# Substitutions in an antibody Fv against a bacterial YlxR domain-containing protein

Target, a bacterial YlxR domain-containing protein: MLRKKQVTKNWNKNRSESLSTVKKIPQRQCVGCQQMKSKKEMIRVLHTAENEFILDPTGKKSGRGAYICPDAECLNKAIKNKGLERSFKQAIPKEVYENLQKELAEIENR

Starting Fv (each chain numbered sequentially, with H: for heavy, L: for light and no prefix for the target): VH: QITLKESGPTLVKPTQTLTLTCTFSGFPGPIDDDFISWIRQPPGKALEWLALIFGGNMSANNPSLKSRLTVTKDTSKNQVVLTMTNMDPVDTATYYCARMGDSADFDYWGQGTLVTVSS VL: DIQMTQSPSSLSTSVGDRVTITCRASQGISKWLAWYQQKPGKAPKLLIYEASNLHSGVASRFSGSGSGTDFTFTISSLQPEDVATYFCQQTLLLRGTFGQGTKLEIK

Backbone model:
Amino acid sequence: MLRKKQVTKNWNKNRSESLSTVKKIPQRQCVGCQQMKSKKEMIRVLHTAENEFILDPTGKKSGRGAYICPDAECLNKAIKNKGLERSFKQAIPKEVYENLQKELAEIENR
Amino acid sequence: QITLKESGPTLVKPTQTLTLTCTFSGFPGPIDDDFISWIRQPPGKALEWLALIFGGNMSANNPSLKSRLTVTKDTSKNQVVLTMTNMDPVDTATYYCARMGDSADFDYWGQGTLVTVSS
Amino acid sequence: DIQMTQSPSSLSTSVGDRVTITCRASQGISKWLAWYQQKPGKAPKLLIYEASNLHSGVASRFSGSGSGTDFTFTISSLQPEDVATYFCQQTLLLRGTFGQGTKLEIK
């Protein structure tokens, strides 16, 4: 029920952007490379209330999120600089990083 | 009123390349953030996820089929295109396109198209 | 890959009976599970998402429960129109995997 209402509301909120060939899409900083990029160019890393760390392609799953470029280089940078741990305010086990790396390898950016 | 419809050949010979088109309508315009997957179902078998196209131009492909799959989007036509190379009789299946919902489930499906691969 | 195993593979019961179908994941998937109904010659229809949430327009006799690795789908009182195959899907990972299905028939 609430999913339909929320989706409709979001579309109407951006009505002016649909009329332009150059539109502003929300930007986020990649926690790996530190560049500001469109959310469409990145993938959300999500920390769920159930204490899971997963990739969230729609950006709509509930939980605390951080964005990275969809490549191994930016994930590796985020591991080394502890960008994800700072974003989520907790230590992240090595096993979690390994799982994120495996899932990220399935993504191509063209 | 969101709808998806698969179109393309229903008979393909082994080794040929399959190209399927998913046309969607009832979306809020030709330039929207669609999260479209291709999913197939061999006769009498489980559904198998093939690929997802999302964001601007990102895609994720089933790793067991990765070298054979290409998914592209044409926003001017409201279409997503699946290309699958080197078809084999084991690839005989009903092919669906489906929209991914907020929880990564699939809340809208096309009717599916049966693709038979035989000589 | 996360493997999804359903039980039973087929089930035959009477109108009005309670139907229970289970789905087991090969590793923990928390609440990230969906249930689908598929009638012969038709595309799947989403019934339940996030293990227990009823999708819009779905009859209240359908329900889901569970978390972690063990999940249950229930029809509280079977109706003639519920004859179909039912599938679970893990929705945790990008590559969502499906159960093999449970064929439900009426005696």

The structures and binding effects below may look plausible, but all were computed, not measured.

## 1. H:Ser59 to His

Against the starting baseline, the H:Ser59 to His mutant lost on predicted affinity. This CDR-H2 serine had made a backbone-to-backbone hydrogen bond with Glu108 in the target's C-terminal tail. Histidine kept it, added another hydrogen bond to Glu108, and lay against Glu108 and Arg110. The contacts only grew, so they did not explain the loss.

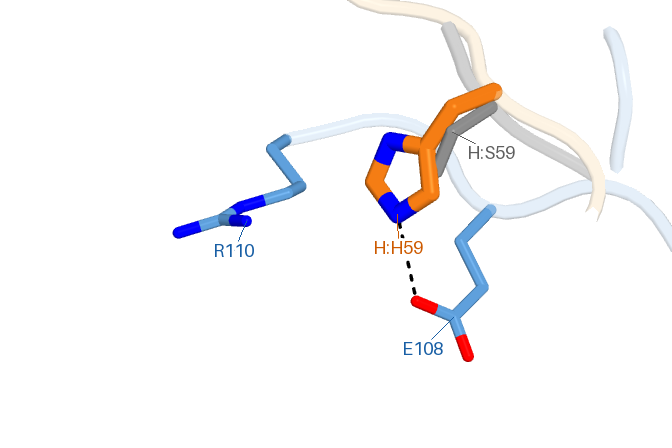
H:Ser59 to His, with the old side chain in gray, the new one in orange, and target Glu108 and Arg110 in blue. Only one of the repeated predictions is pictured each time, with dashes for its possible hydrogen bonds; a bond that most other predictions lack is treated as absent in the text.

## 2. L:Ile29 to Leu

After L:Ile29 to Leu, the computed affinity was about the same. Both isomers only grazed Glu52 from CDR-L1, so moving a methyl branch probably changed little for the target. The baseline kept isoleucine.

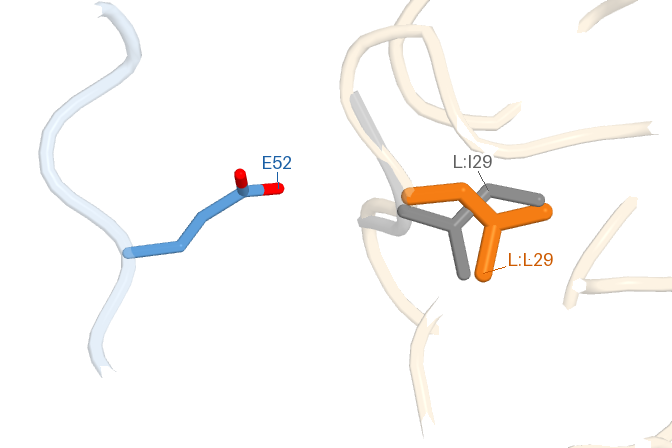
L:Ile29 to Leu near target Glu52, with the old binder laid onto the new pose.

## 3. L:Ser56 to Glu

In the modelled complex, the L:Ser56 to Glu mutant bound about as favorably as the baseline. Neither residue made a lasting target contact from CDR-L2. Elsewhere, H:Lys66 gained a hydrogen bond to the backbone of Ala105, without evident benefit, and the substitution was not kept.

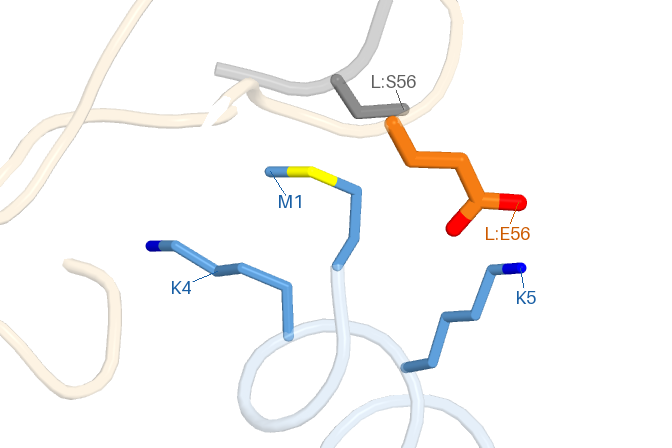
L:Ser56 to Glu, shown with target Met1, Lys4 and Lys5.

## 4. L:Ser30 to Lys and L:Leu94 to Arg

The mutant combining L:Ser30 to Lys with L:Leu94 to Arg lost heavily to the baseline on predicted affinity. In CDR-L1, lysine traded serine's hydrogen bond to Glu52 for one to the Glu50 backbone. In CDR-L3, leucine had touched Leu55, Pro57, Glu103 and Ile107; arginine kept only Pro57 and hydrogen-bonded to the Asp56 backbone. The pose shifted, and H:Leu52 and H:Phe54 came off Pro57. A charge may have suited that mostly hydrophobic patch poorly, but neither substitution was tested alone.

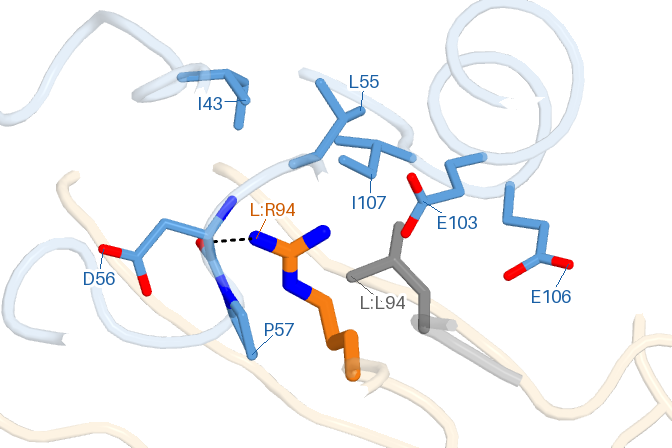
L:Leu94 to Arg among target residues including Leu55, Asp56, Pro57, Glu103 and Ile107.

## 5. L:Trp32 to Asp

After L:Trp32 to Asp, the predicted affinity was far lower. The CDR-L1 tryptophan had hydrogen-bonded to Glu52 and rested against Lys61. The mutant could not be placed reliably, but aspartate would plausibly have repelled Glu52 while offering neither the indole's hydrogen-bond donor nor its broad face.

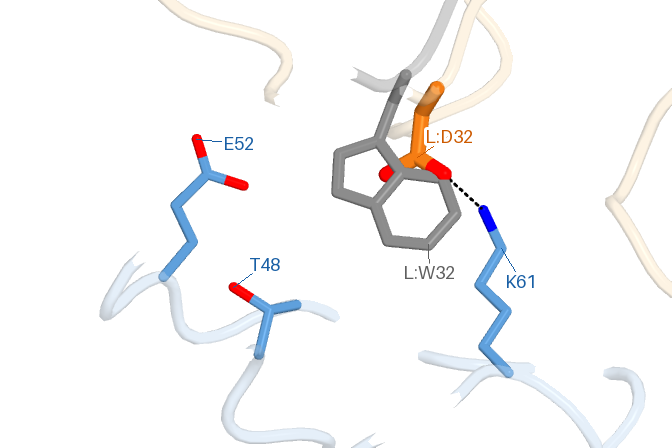
L:Trp32 to Asp, shown with target Thr48, Glu52 and Lys61.

## 6. H:Phe54 to Tyr

As modelled, the H:Phe54 to Tyr mutant bound far less favorably than the baseline. Phenylalanine in CDR-H2 had nestled against Ile43, Pro57 and Ile107, whereas tyrosine retained only Pro57. Its neighbors suffered too: H:Leu52 left Pro57, H:Met58 left Met42, and H:Gly56 lost its backbone hydrogen bond with Lys40. This nonpolar site apparently had little room for a hydroxyl.

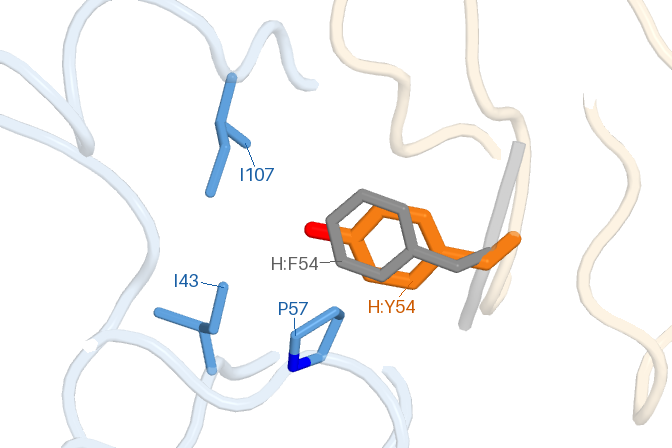
H:Phe54 to Tyr beside target Ile43, Pro57 and Ile107.

## 7. L:Trp32 to Ser

Against the baseline, the L:Trp32 to Ser mutant lost by a wide margin on computed affinity. Serine hardly reached Lys61, the hydrogen bond to Glu52 disappeared, and a new one from the H:Val71 backbone to Arg110 did not compensate. Since neutral serine also fared badly, aspartate's trouble here was probably the missing indole and not just its charge.

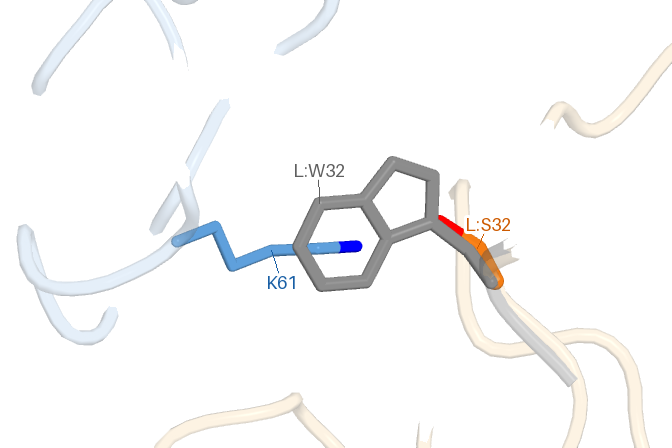
L:Trp32 to Ser near target Lys61, with the old binder laid onto the new pose.

## 8. L:Ser30 to Lys and L:Ser56 to Gly

After L:Ser30 to Lys and L:Ser56 to Gly, the expected affinity was much lower, and no dependable pose emerged. L:Ser30 had touched Glu50 and hydrogen-bonded to Glu52, while L:Ser56 had no steady partner. Lysine had now appeared in two large losses, making it the likelier cause despite the nearby acidic residues, although it was never isolated.

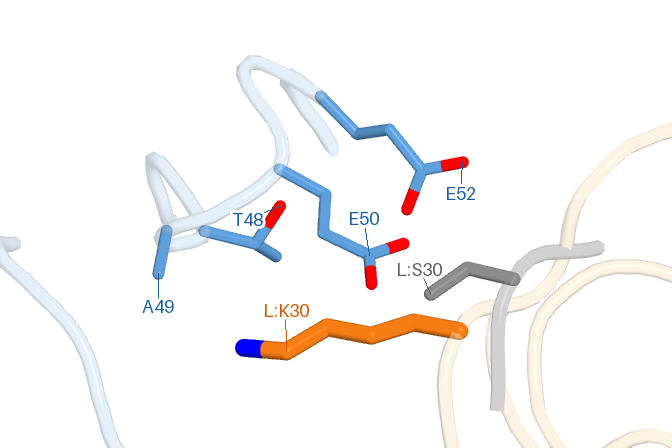
L:Ser30 to Lys, shown with target Thr48, Ala49, Glu50 and Glu52.

## 9. H:Leu52 to Gly

The H:Leu52 to Gly mutant was predicted to bind about as well as the baseline. Removing this CDR-H2 side chain ended its contact with Pro57, and H:Phe54 lost Ile43 and Ile107. The contacts left it unclear why this cost so little. Leucine stayed in the baseline.

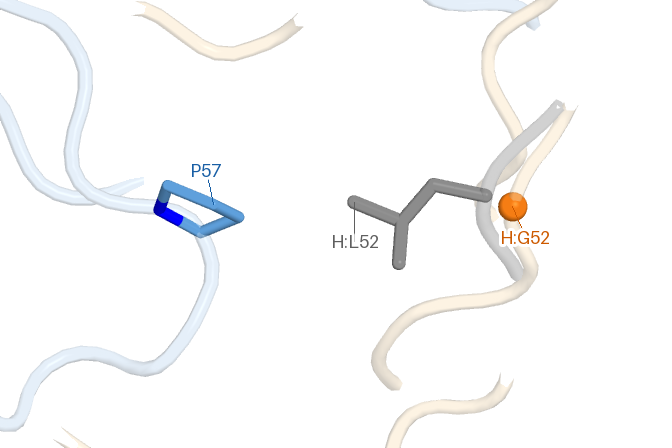
H:Leu52 to Gly near target Pro57.

## 10. H:Met58 to Leu and L:Leu94 to Ala

The mutant pairing H:Met58 to Leu with L:Leu94 to Ala roughly tied the baseline on predicted affinity. In CDR-H2, leucine kept Pro70 and Asn109 but gave up Glu41 and Met42, and in CDR-L3, alanine reached only Pro57. A new salt bridge between L:Arg95 and Glu106 may have offset the reduced packing. Neither substitution was carried forward.

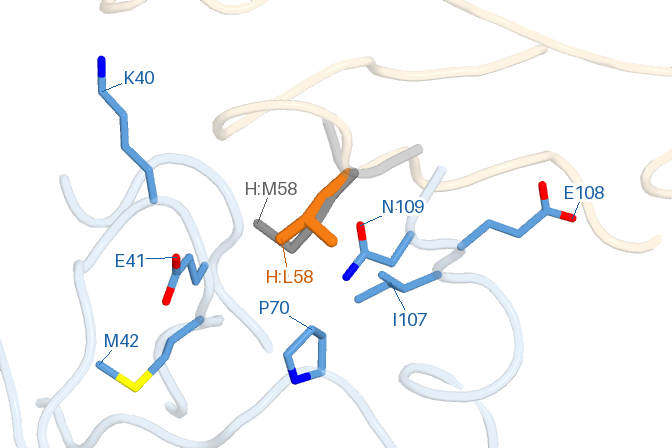
H:Met58 to Leu among target residues including Glu41, Met42, Pro70 and Asn109.

## 11. H:Pro28 to Ser and H:Phe54 to Asp

With H:Pro28 to Ser and H:Phe54 to Asp, the computed affinity was far lower, and the mutant's placement was uncertain. The CDR-H1 proline had made no lasting contact, though it might have shaped its loop. Putting a carboxylate in place of the ring against Ile43, Pro57 and Ile107 seemed the likelier problem, given that even tyrosine had been costly there.

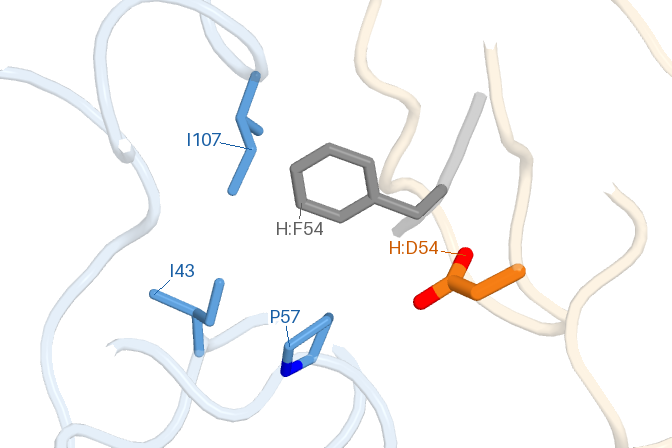
H:Phe54 to Asp, shown with target Ile43, Pro57 and Ile107.

## 12. H:Asp32 to Glu and H:Gly56 to Asn

In the modelled complex, the mutant carrying H:Asp32 to Glu and H:Gly56 to Asn bound more favorably than the baseline. In CDR-H1, aspartate had lacked a steady contact, while the longer glutamate just reached Lys40, on a target helix. In CDR-H2, asparagine preserved glycine's backbone hydrogen bond with Lys40 and added packing against it. Enclosing this lysine, already salt-bridged to H:Asp33, may have helped, though the credit could not be divided. Both substitutions entered the baseline.

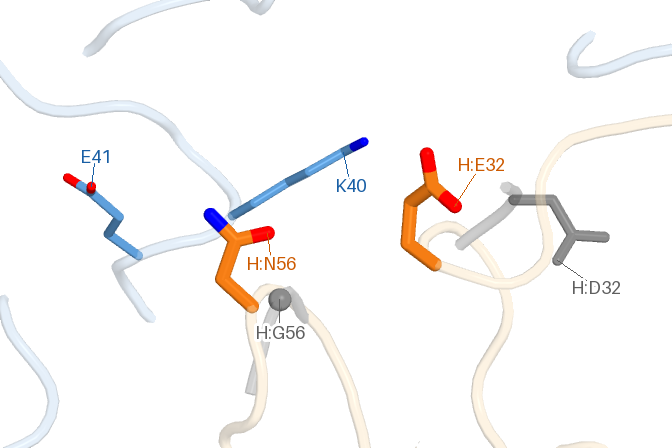
H:Gly56 to Asn and H:Asp32 to Glu near target Lys40 and Glu41.

## 13. H:Phe35 to Asp

Against the new baseline, the H:Phe35 to Asp mutant lost badly on predicted affinity. The CDR-H1 ring had leaned on Thr58 in a target loop. No trustworthy pose was obtained for aspartate, so the cost of burying a charge there remained only a possible explanation.

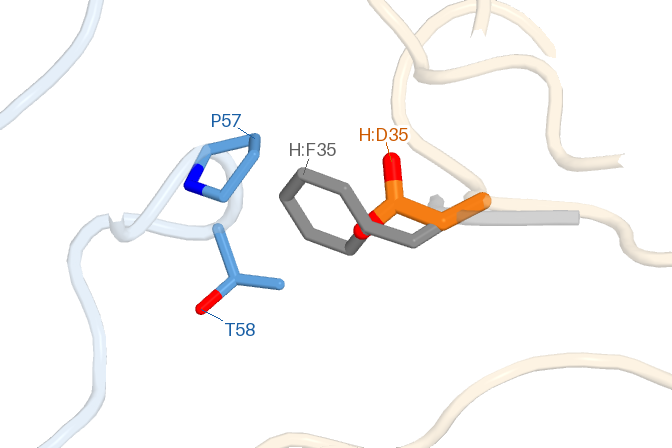
H:Phe35 to Asp, shown with target Pro57 and Thr58.

## 14. H:Ser59 to Asp and H:Ala104 to Pro

After H:Ser59 to Asp and H:Ala104 to Pro, the predicted affinity fell sharply. Serine had paired its backbone with that of Glu108, and the CDR-H3 alanine had only brushed Lys61. Aspartate might have repelled Glu108, or proline might have distorted CDR-H3; with no reliable structure, the cause stayed open.

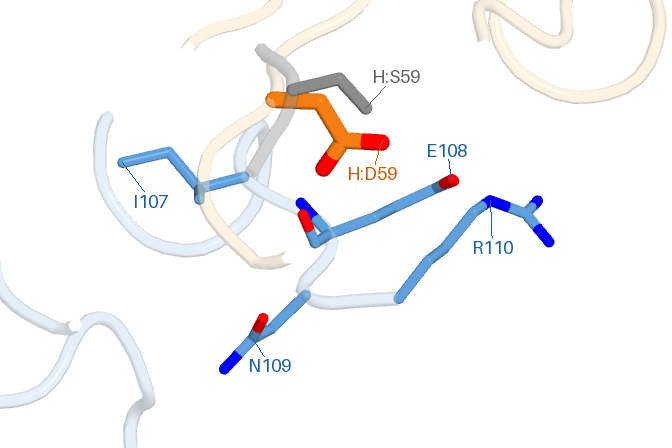
H:Ser59 to Asp near target Ile107 through Arg110, with the mutant laid onto the earlier design's pose.

## 15. H:Phe35 to Ala

The H:Phe35 to Ala mutant was computed to bind more favorably than the baseline. Alanine kept only a trace of the ring's contact with Thr58, but H:Met100 reached Pro57 and L:Lys31 formed a salt bridge with Glu50. In exchange, H:Asn61 and H:Pro63 let go of Glu106, and L:Leu92 of Glu52. The smaller residue perhaps let the interface settle differently, which suggested that aspartate had suffered from its charge more than from losing the ring. Alanine joined the baseline.

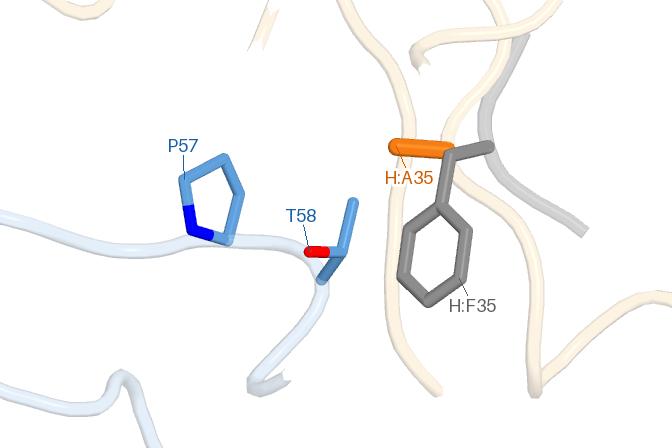
H:Phe35 to Ala, shown with target Pro57 and Thr58.

## 16. L:Ser30 to Val and L:His55 to Gln

The mutant with L:Ser30 to Val and L:His55 to Gln came out about level with the baseline on predicted affinity. Valine lay against Glu50 and Glu52 without serine's hydrogen bond, suggesting that bond was dispensable. In CDR-L2, glutamine dropped histidine's faint contact with Arg3. Meanwhile, L:Trp32 exchanged Thr48 for Ile54, and L:Leu94 lost its packing with Glu103. Neither substitution was kept.

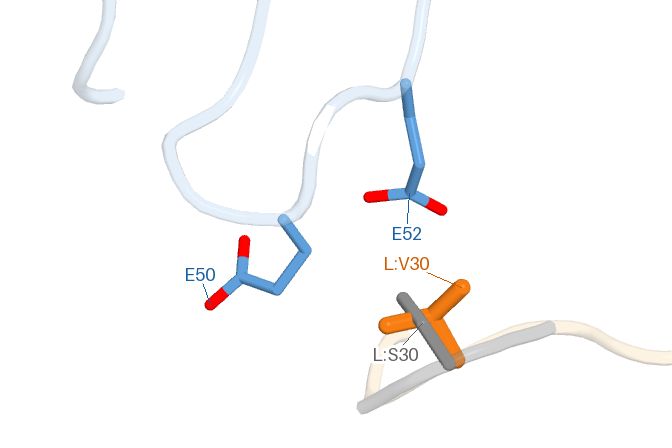
L:Ser30 to Val beside target Glu50 and Glu52.

## 17. L:Leu94 to Phe

After L:Leu94 to Phe, the predicted affinity was higher. Phenylalanine retained Leu55, Pro57 and Ile107 but gave up both packing and a backbone hydrogen bond with Glu103. L:Leu92 regained Glu52 and added a backbone hydrogen bond to Lys61, while L:Leu93 left Glu103 and H:Met100 left Pro57. The ring probably covered the hydrophobic patch well enough to outweigh those losses, and it was carried forward.

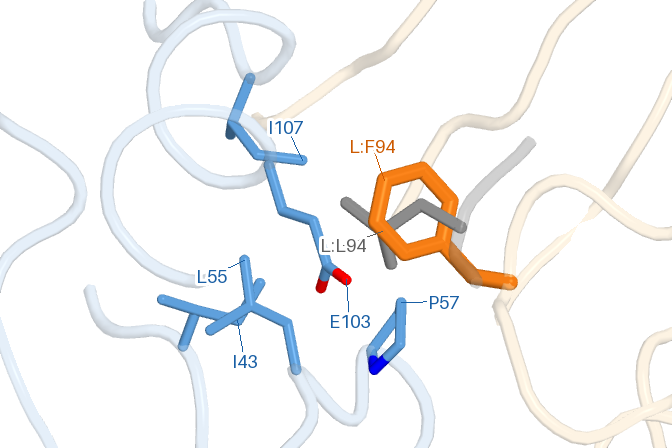
L:Leu94 to Phe among target Ile43, Leu55, Pro57, Glu103 and Ile107.

## The overall best design and what the predictions favored

The best design combined H:Asp32 to Glu, H:Phe35 to Ala, H:Gly56 to Asn and L:Leu94 to Phe. Its predicted binding was far better than that of the starting Fv, and its interface was modelled with confidence.

Its sequence: VH: QITLKESGPTLVKPTQTLTLTCTFSGFPGPIEDDAISWIRQPPGKALEWLALIFGNNMSANNPSLKSRLTVTKDTSKNQVVLTMTNMDPVDTATYYCARMGDSADFDYWGQGTLVTVSS VL: DIQMTQSPSSLSTSVGDRVTITCRASQGISKWLAWYQQKPGKAPKLLIYEASNLHSGVASRFSGSGSGTDFTFTISSLQPEDVATYFCQQTLLFRGTFGQGTKLEIK

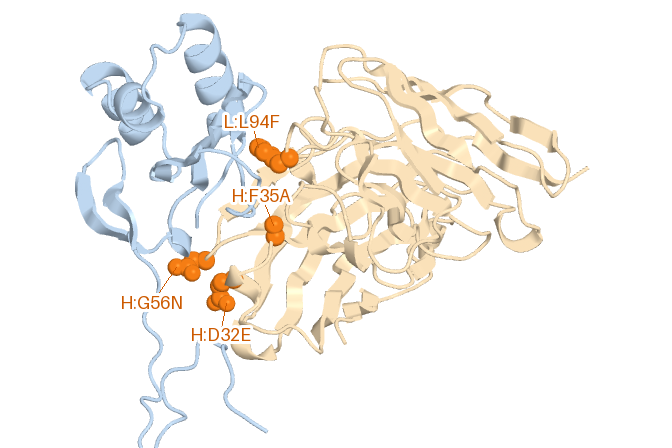
The whole final complex, with the target in pale blue, the binder in pale orange, and side chains that differ from the start as orange spheres.

The predictions favored nonpolar rings on the target's hydrophobic patch, with H:Phe54 against Ile43, Pro57 and Ile107, and L:Phe94 against Leu55, Pro57 and Ile107. They also favored L:Trp32, which could both hydrogen-bond to Glu52 and support Lys61, and a small, uncharged residue at H:35, near Thr58.

Around that core, the preferred design surrounded Lys40 with H:Glu32, H:Asp33 and H:Asn56, paired L:Lys31 with Glu50, and held the target's tail through backbone hydrogen bonds from H:Asn57 and H:Ser59. Positions L:29, L:56 and H:52 tolerated the single substitutions tried.

The predictions argued against a hydroxyl at H:54, small polar residues at L:32, aspartate at H:35 and histidine at H:59. Less certainly, since they appeared only in double mutants, they disfavored lysine at L:30, arginine at L:94, aspartate at H:54 or H:59, and proline at H:104.